Side-chain variants of a nanobody directed at Immunity protein 35

The target is Immunity protein 35 from Streptosporangiaceae: MPSAFTQQRLAHLESLAAELPERGLVGRMLGGDDPVLWVWHPGSGRQTIVFATPAKDGWLFLWSPAGQESADDPGHVADSVGKLLGTNP

The starting nanobody, numbered sequentially along its chain, is: EVQLVESGGGLVQPGGSLTLSCAASGFTFPPSLMAWYRQAPGKKRELVAGVLLDGSPFYMDSVKGRFTISRDNAKNSVYLQMNSLRAEDTAVYYCAADGPSLSPEDYWGQGTLVTVSS

Predicted starting complex, target first:
């Protein structure tokens, strides 16, 4: 059986993916029924994987190394991921 | 001319361990993502784990804590260390490569069978 949250997880990740192009980021959905979002910055070559997970008061996006933000504002999350991936070390 | 060749599958008892290897050839540059998928009989192929070009791994919940993925960019190879194997891990395991500059076609190996049985 698919996860009880499969449709919600996918919908959240798709909402984030829709915010990526205007920020110069590229995303690709992986995993089918248990999806994750692969995000990369074409200019820097930096990448991350974004998970969506249920929480007490809604959903969270999680990404390495320490990204954790509410899925309520996917545009803000896309800004945060974009800063992570576009910033030179 | 891109090829992915899996090896290391076999029969193992529950609680046992196996290491899968995947050798990639024909890429001009190392793939941005190398991943393992698996397909059990009667089920859809599912993502298991992946590793990004910088060596950063990620794992699906079903295998976290039991499997470890790594890559050797000089050899264009990826490895999956599978520990604490369970019957539900029985599947054909496929290596895959992907990246921002690759064609939309997925690159897949032919698969290697892992059977976890008493």
């Amino acid at each position: 059986m698919p996860s009880a949250f499969t449709q919600q997880r996918l919908a959240h990740l798709e909402s984030l993916a829709a915010e990526l192009p205007e920020r110069g980021l590229v995303g690709r959905m992986l995993g089918g029924d248990d999806p994750v979002l692969w995000v990369w910055h074409p200019g820097s070559g930096r990448q991350t994987i974004v998970f969506a997970t249920p929480a007490k008061d809604g959903w969270l996006f999680l990404w390495s190394p320490a990204g954790q933000e509410s899925a309520d504002d996917p545009g803000h999350v896309a800004d945060s991921v974009g800063k992570l991936l576009g910033t030179n070390p | 001319e891109v090829q992915l060749v899996e090896s290391g599958g076999g029969l193992v008892q529950p609680g046992g361990s196996l290491t899968l290897s995947c050798a990639a050839s024909g890429f001009t540059f190392p793939p941005s993502l190398m991943a393992w998928y698996r397909q059990a009989p009667g089920k859809k192929r599912e993502l298991v784990a992946g590793v990004l070009l910088d060596g950063s791994p990620f794992y699906m919940d079903s295998v976290k804590g039991r499997f470890t993925i790594s890559r050797d960019n000089a050899k264009n190879s990826v490895y999956l260390q599978m520990n604490s194997l369970r019957a539900e891990d029985t599947a054909v395991y496929y290596c895959a490569a992907d990246g921002p500059s690759l064609s939309p076609e997925d690159y897949w190996g032919q698969g290697t069978l892992v059977t976890v049985s008493s």

All structures and effects described here come from a structural model and, though plausible, have not been checked by experiment.

The starting nanobody serves as the initial template, and the first design puts arginine in place of its Leu52, a CDR2 residue that rests against the target's Gln47 and Ile49. This variant is predicted to bind far worse. The model finds no reliable placement for it, probably because a long, charged side chain is a poor substitute for leucine beside a nonpolar isoleucine.

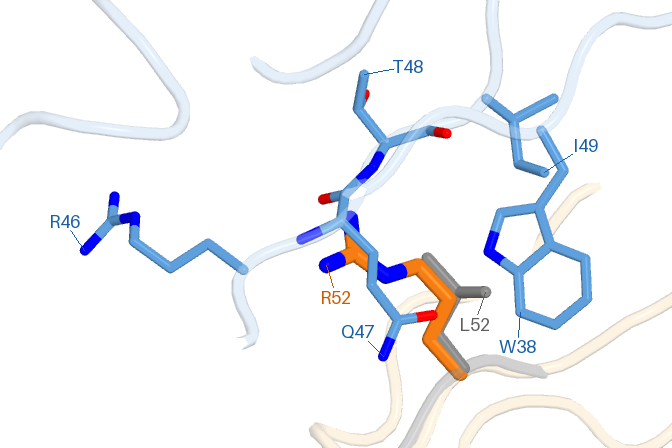
Arginine (orange) in place of Leu52 (gray), overlaid on the template's pose, with target residues including Gln47 and Ile49 in blue. Only one of the repeated predictions is pictured each time, with dashes for its possible hydrogen bonds; the description keeps to bonds found in a majority of the models.

Another design combines tyrosine in place of Leu53 with leucine in place of Phe58. In the template, Leu53 only grazes the target's Gln47, whereas Phe58 lies against target Ile49 and Phe51. Computed binding goes down sharply, and the binding geometry becomes uncertain. Loss of the aromatic ring at 58 is a plausible cause, although the two mutations cannot be separated.

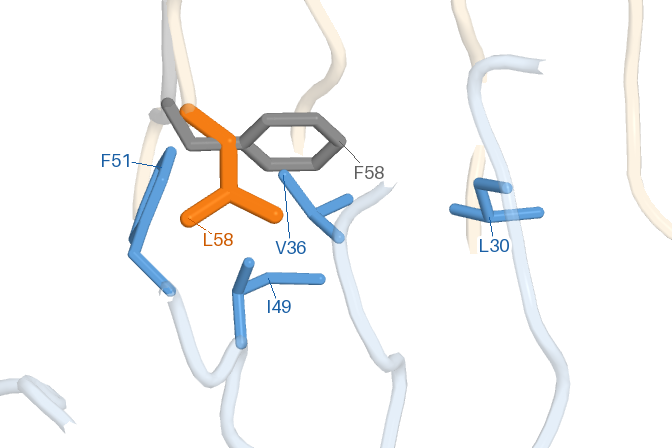
Leucine in place of Phe58, overlaid on the template's pose, near target Ile49 and Phe51.

With aspartate in place of Leu52, a short acidic side chain takes the position next to target Gln47 and Ile49. The design is predicted to bind much worse and has no dependable pose. Since both charges fare badly here, the site probably needs nonpolar packing.

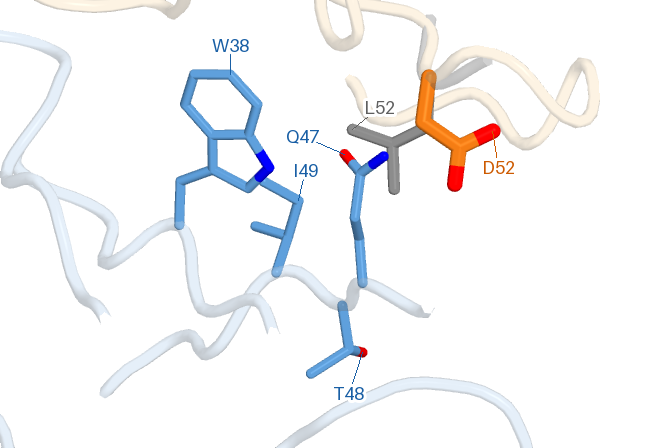
Aspartate in place of Leu52, superimposed on the template's pose, beside target Gln47, Thr48 and Ile49.

Threonine in place of Ser32 is paired with tryptophan in place of Pro100. Both original residues touch the target's Trp38, and the proline also meets its Trp40. Computed binding goes down. The new contacts cannot be assigned with confidence, but either enlarged side chain might crowd the target's tryptophans.

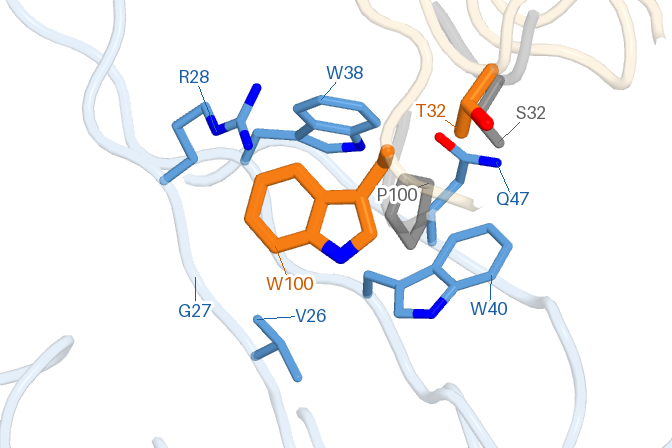
Threonine in place of Ser32 and tryptophan in place of Pro100, with target Trp38, Trp40 and Gln47.

Methionine in place of Phe58 exchanges the ring lying against target Ile49 and Phe51 for a flexible, still nonpolar chain. The nanobody is predicted to bind far worse, and the model cannot settle on a complex. Hydrophobicity alone appears insufficient, so the flat, rigid shape of phenylalanine may matter.

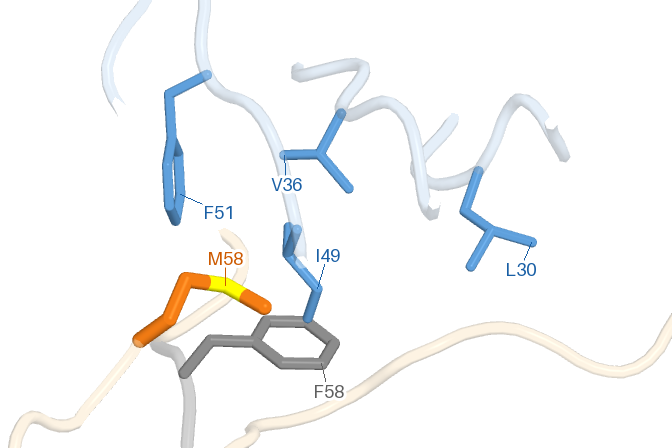
Methionine in place of Phe58, among target Leu30, Val36, Ile49 and Phe51.

In CDR1, phenylalanine in place of Leu33 alters a residue that leans on the target's Trp38. Computed binding goes down steeply, with no trustworthy pose. Aromatic rings can stack favorably, but this one may lack the room to do so.

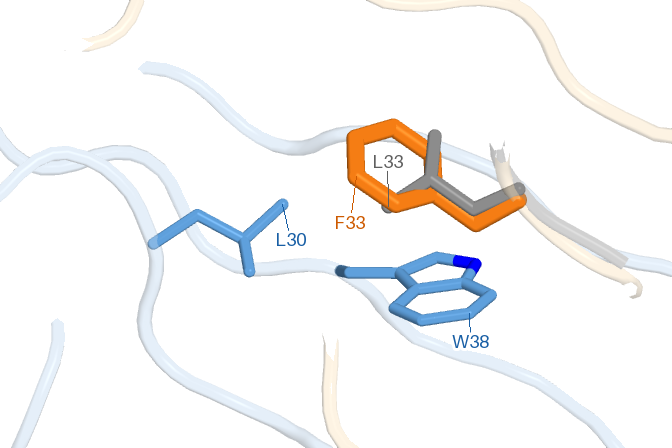
Phenylalanine in place of Leu33, overlaid on the template's pose, with target Leu30 and Trp38.

The neighboring position receives isoleucine in place of Ser32, another contact of target Trp38. This design is predicted to bind much worse. Its placement is unresolved, though a bulky side chain that branches close to the backbone could be hard to fit where serine sits.

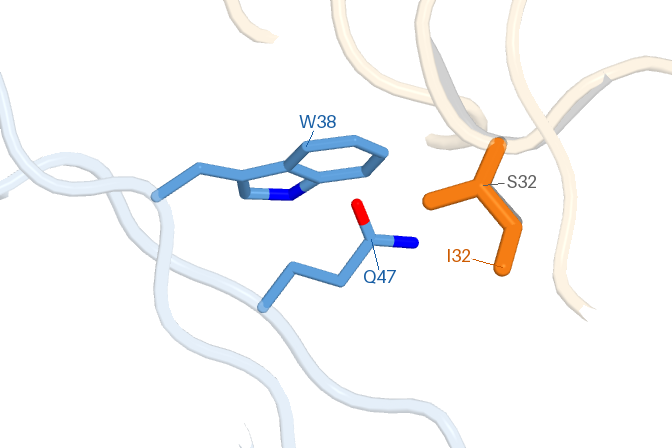
Isoleucine in place of Ser32, superimposed on the template's pose, near target Trp38 and Gln47.

In CDR3, alanine in place of Asp98 changes a residue that forms a salt bridge with the target's Arg28 and touches its Trp38. Computed binding goes up, and this design becomes the template. Alanine keeps the tryptophan contact without the salt bridge. A methyl group may suit the indole ring better than a carboxylate, which is costly to withdraw from water even when it has a charged partner.

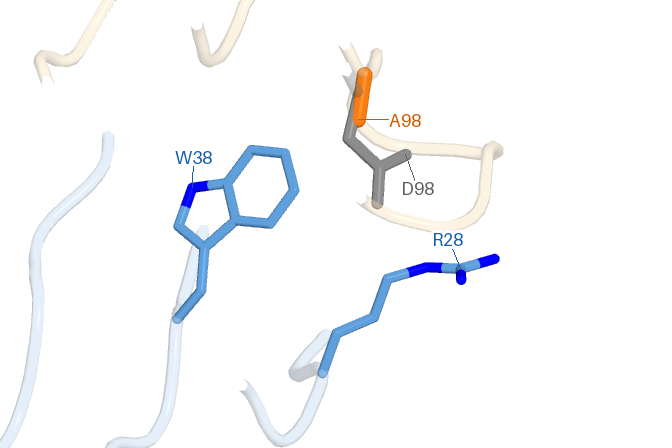
Alanine in place of Asp98, with target Arg28 and Trp38.

The next design has serine in place of Pro100, which in the new template rests on target Trp40. It is predicted to bind better and is carried forward. The serine lies against target Trp38, and two backbone hydrogen bonds appear elsewhere, linking binder Ser32 to target Gln47 and binder Gly99 to target Arg28. Removing the constraint of the proline ring may let the loops settle more closely onto the surface.

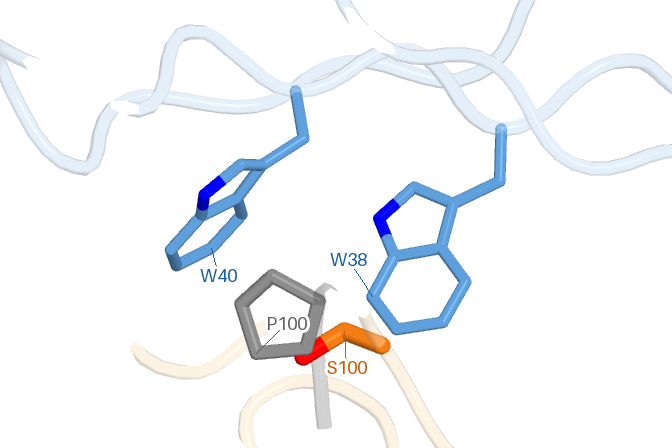
Serine in place of Pro100, beside target Trp38 and Trp40.

Tyrosine in place of Phe58 is then combined with arginine in place of Gly99. The phenylalanine contacts target Ile49 and Phe51, while the glycine makes the backbone hydrogen bond to target Arg28. Computed binding goes down greatly, leaving no credible pose. The added hydroxyl may be unwelcome in a nonpolar patch, or the new arginine may be repelled by the target's own.

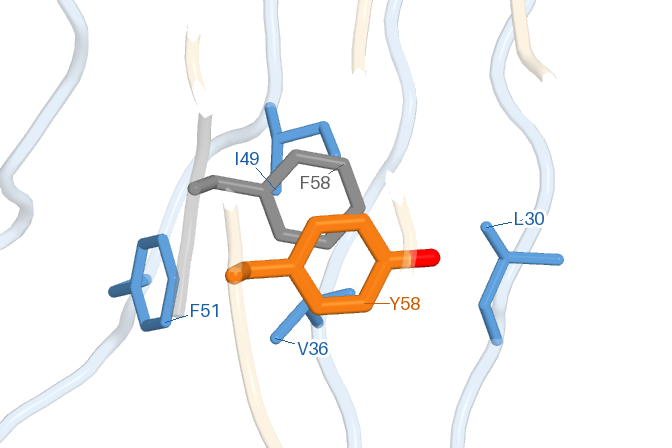
Tyrosine in place of Phe58, among target Leu30, Val36, Ile49 and Phe51.

Another pairing puts proline in place of Leu52 and asparagine in place of Asp106. In the template, the leucine lies along target Gln47, Thr48 and Ile49, and the aspartate forms a salt bridge with target Arg28. The variant is predicted to bind far worse and cannot be positioned reliably. Proline could distort CDR2 and asparagine lacks the charge for the bridge, so either or both may be responsible.

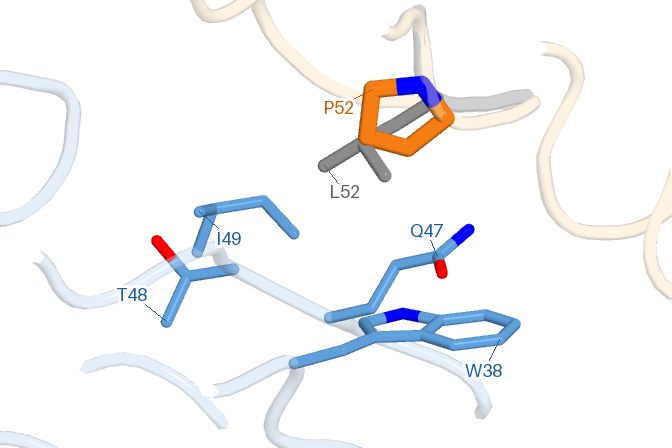
Proline in place of Leu52, overlaid on the template's pose, beside target Gln47, Thr48 and Ile49.

Leucine in place of Tyr59 comes together with tyrosine in place of Gly99. The original tyrosine only brushes target Phe51, and the glycine has its backbone hydrogen bond to target Arg28. Computed binding goes up by a large margin, and both mutations enter the template. Binder Leu59 remains marginal to target Phe51, while binder Tyr99 loses the hydrogen bond and just reaches target Trp38. These contacts do not explain the gain, and neither mutation can be credited alone.

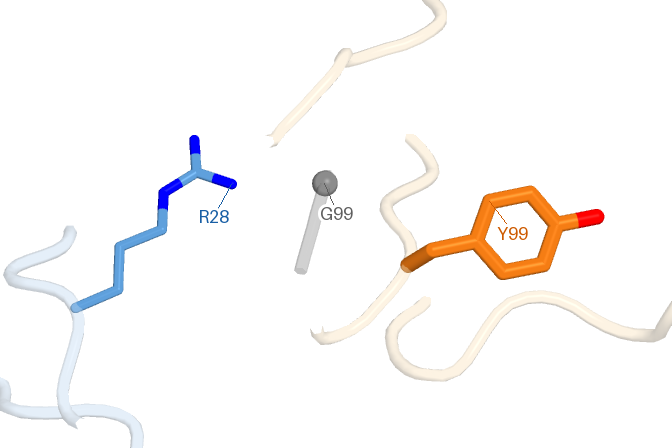
Tyrosine in place of Gly99, with target Arg28.

Glycine in place of Ser101 removes a CDR3 side chain from a position that scarcely meets the target's Trp40. The design is predicted to bind worse. Glycine makes the same faint contact, so the cause may lie within the loop, where extra flexibility would raise the cost of adopting the bound shape.

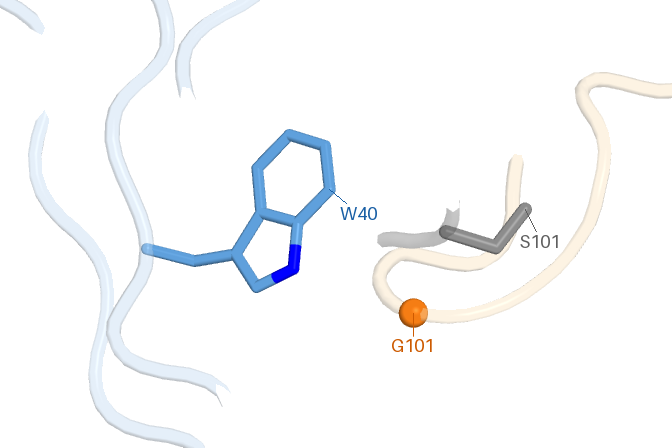
Glycine in place of Ser101, near target Trp40.

Isoleucine in place of Leu59 shifts the branch point of a side chain at the fringe of target Phe51. Computed binding is essentially unchanged, and the template keeps leucine. Isoleucine is just as peripheral, which probably explains why the two isomers are interchangeable.

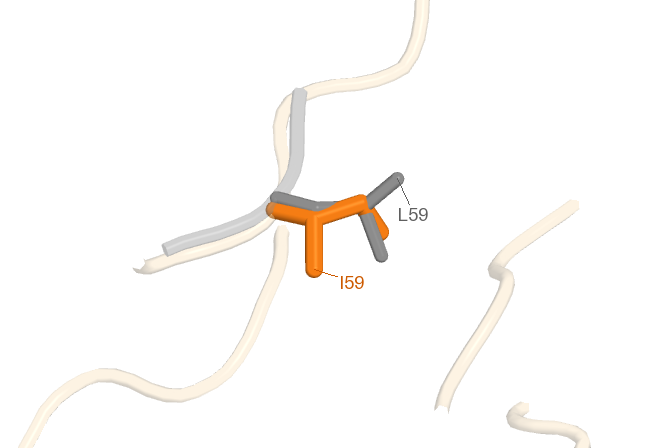
Isoleucine in place of Leu59, with no target residue close enough to be drawn.

With phenylalanine in place of Ser100, a large ring replaces a small residue touching target Trp38 and Trp40. This design is predicted to bind about as well as the template, which retains serine. The phenylalanine meets both tryptophans and also reaches target Gly45 and Gln47. The wider contact brings no net benefit, perhaps because accommodating the ring costs as much as it returns.

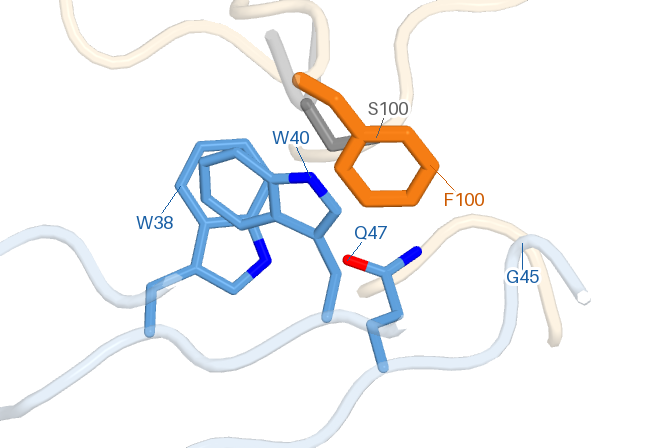
Phenylalanine in place of Ser100, with target Trp38, Trp40, Gly45 and Gln47.

Alanine in place of Ser32 removes the hydroxyl from a residue that touches target Trp38 and shares a backbone hydrogen bond with target Gln47. Computed binding goes down sharply. Alanine still meets the tryptophan, but the hydrogen bond is gone. The binder's Ser100 also leaves target Trp38, while binder Leu52 and Ser101 come against it, suggesting that the serine at 32 helps to align the surrounding loops.

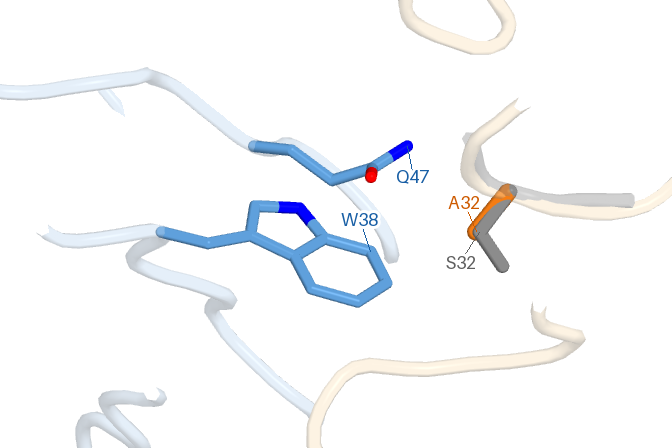
Alanine in place of Ser32, beside target Trp38 and Gln47.

Leucine in place of Ser32 brings a larger nonpolar group to the same site by target Trp38 and Gln47. The nanobody is predicted to bind worse. Leucine touches both residues and target Trp40 as well, but the hydrogen bond is absent and binder Ser100 loses contact with both tryptophans. The added packing seems to compensate only in part.

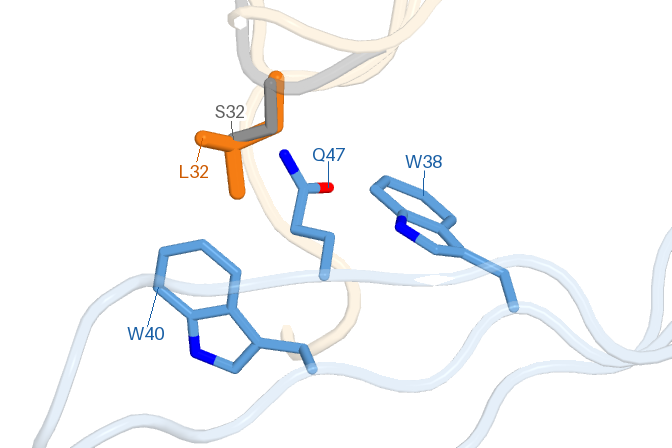
Leucine in place of Ser32, with target Trp38, Trp40 and Gln47.

Arginine in place of Ser32 sets a long, charged side chain where serine contacts target Trp38 and bonds to target Gln47. Computed binding goes down a long way. Arginine lies against target Trp38, Trp40 and Gln47 without forming the hydrogen bond, and binder Ser100 parts from target Trp38. As with alanine and leucine, the likely cost is the loss of a local geometry that serine supports.

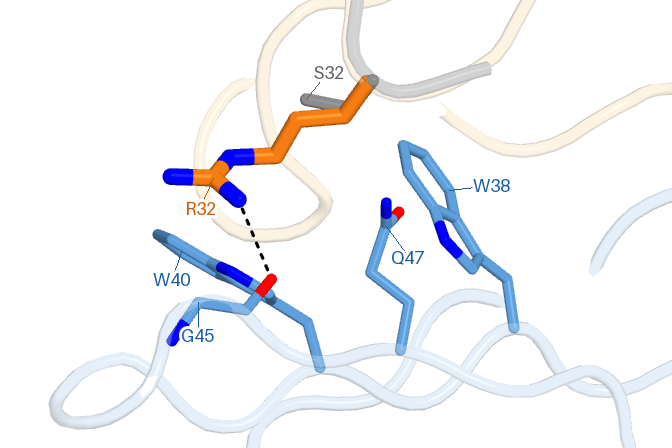
Arginine in place of Ser32, with target Trp38, Trp40, Gly45 and Gln47.

The best design overall has leucine in place of Tyr59, alanine in place of Asp98, tyrosine in place of Gly99 and serine in place of Pro100. It is predicted to bind far better than the starting nanobody, and its interface is modelled with confidence.

Its sequence is: EVQLVESGGGLVQPGGSLTLSCAASGFTFPPSLMAWYRQAPGKKRELVAGVLLDGSPFLMDSVKGRFTISRDNAKNSVYLQMNSLRAEDTAVYYCAAAYSSLSPEDYWGQGTLVTVSS

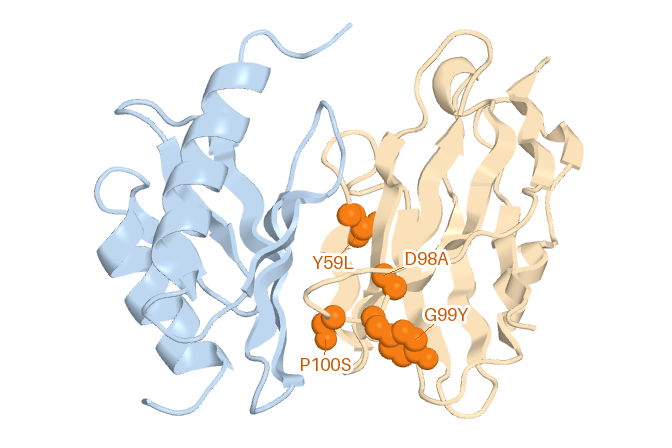
The whole final complex, with the target in pale blue, the binder in pale orange and the side chains that differ from the start as orange spheres.

The predictions favor a binder that covers the target's nonpolar strand residues with closely fitting side chains. In CDR2 this means leucine at 52, along target Gln47 to Ile49, and phenylalanine at 58, against target Ile49 and Phe51. Around target Trp38, they favor serine at 32 with its backbone hydrogen bond to target Gln47, leucine at 33, and alanine over aspartate at 98. Position 100 does better with serine than proline and accepts phenylalanine equally well. Leucine or isoleucine at 59 together with tyrosine at 99 is favored despite little direct contact.

In the modelled complex, binder Met60 adds packing against target Asp34, Val36 and Phe51, and salt bridges join binder Lys44 to target Asp33 and binder Asp106 to target Arg28, although none of these positions is varied alone. The changes to avoid, according to the predictions, are a charge at 52, a flexible substitute for the ring at 58, a bulkier aromatic at 33, glycine at 101, and replacement of the serine at 32, even by a residue that touches more of the target.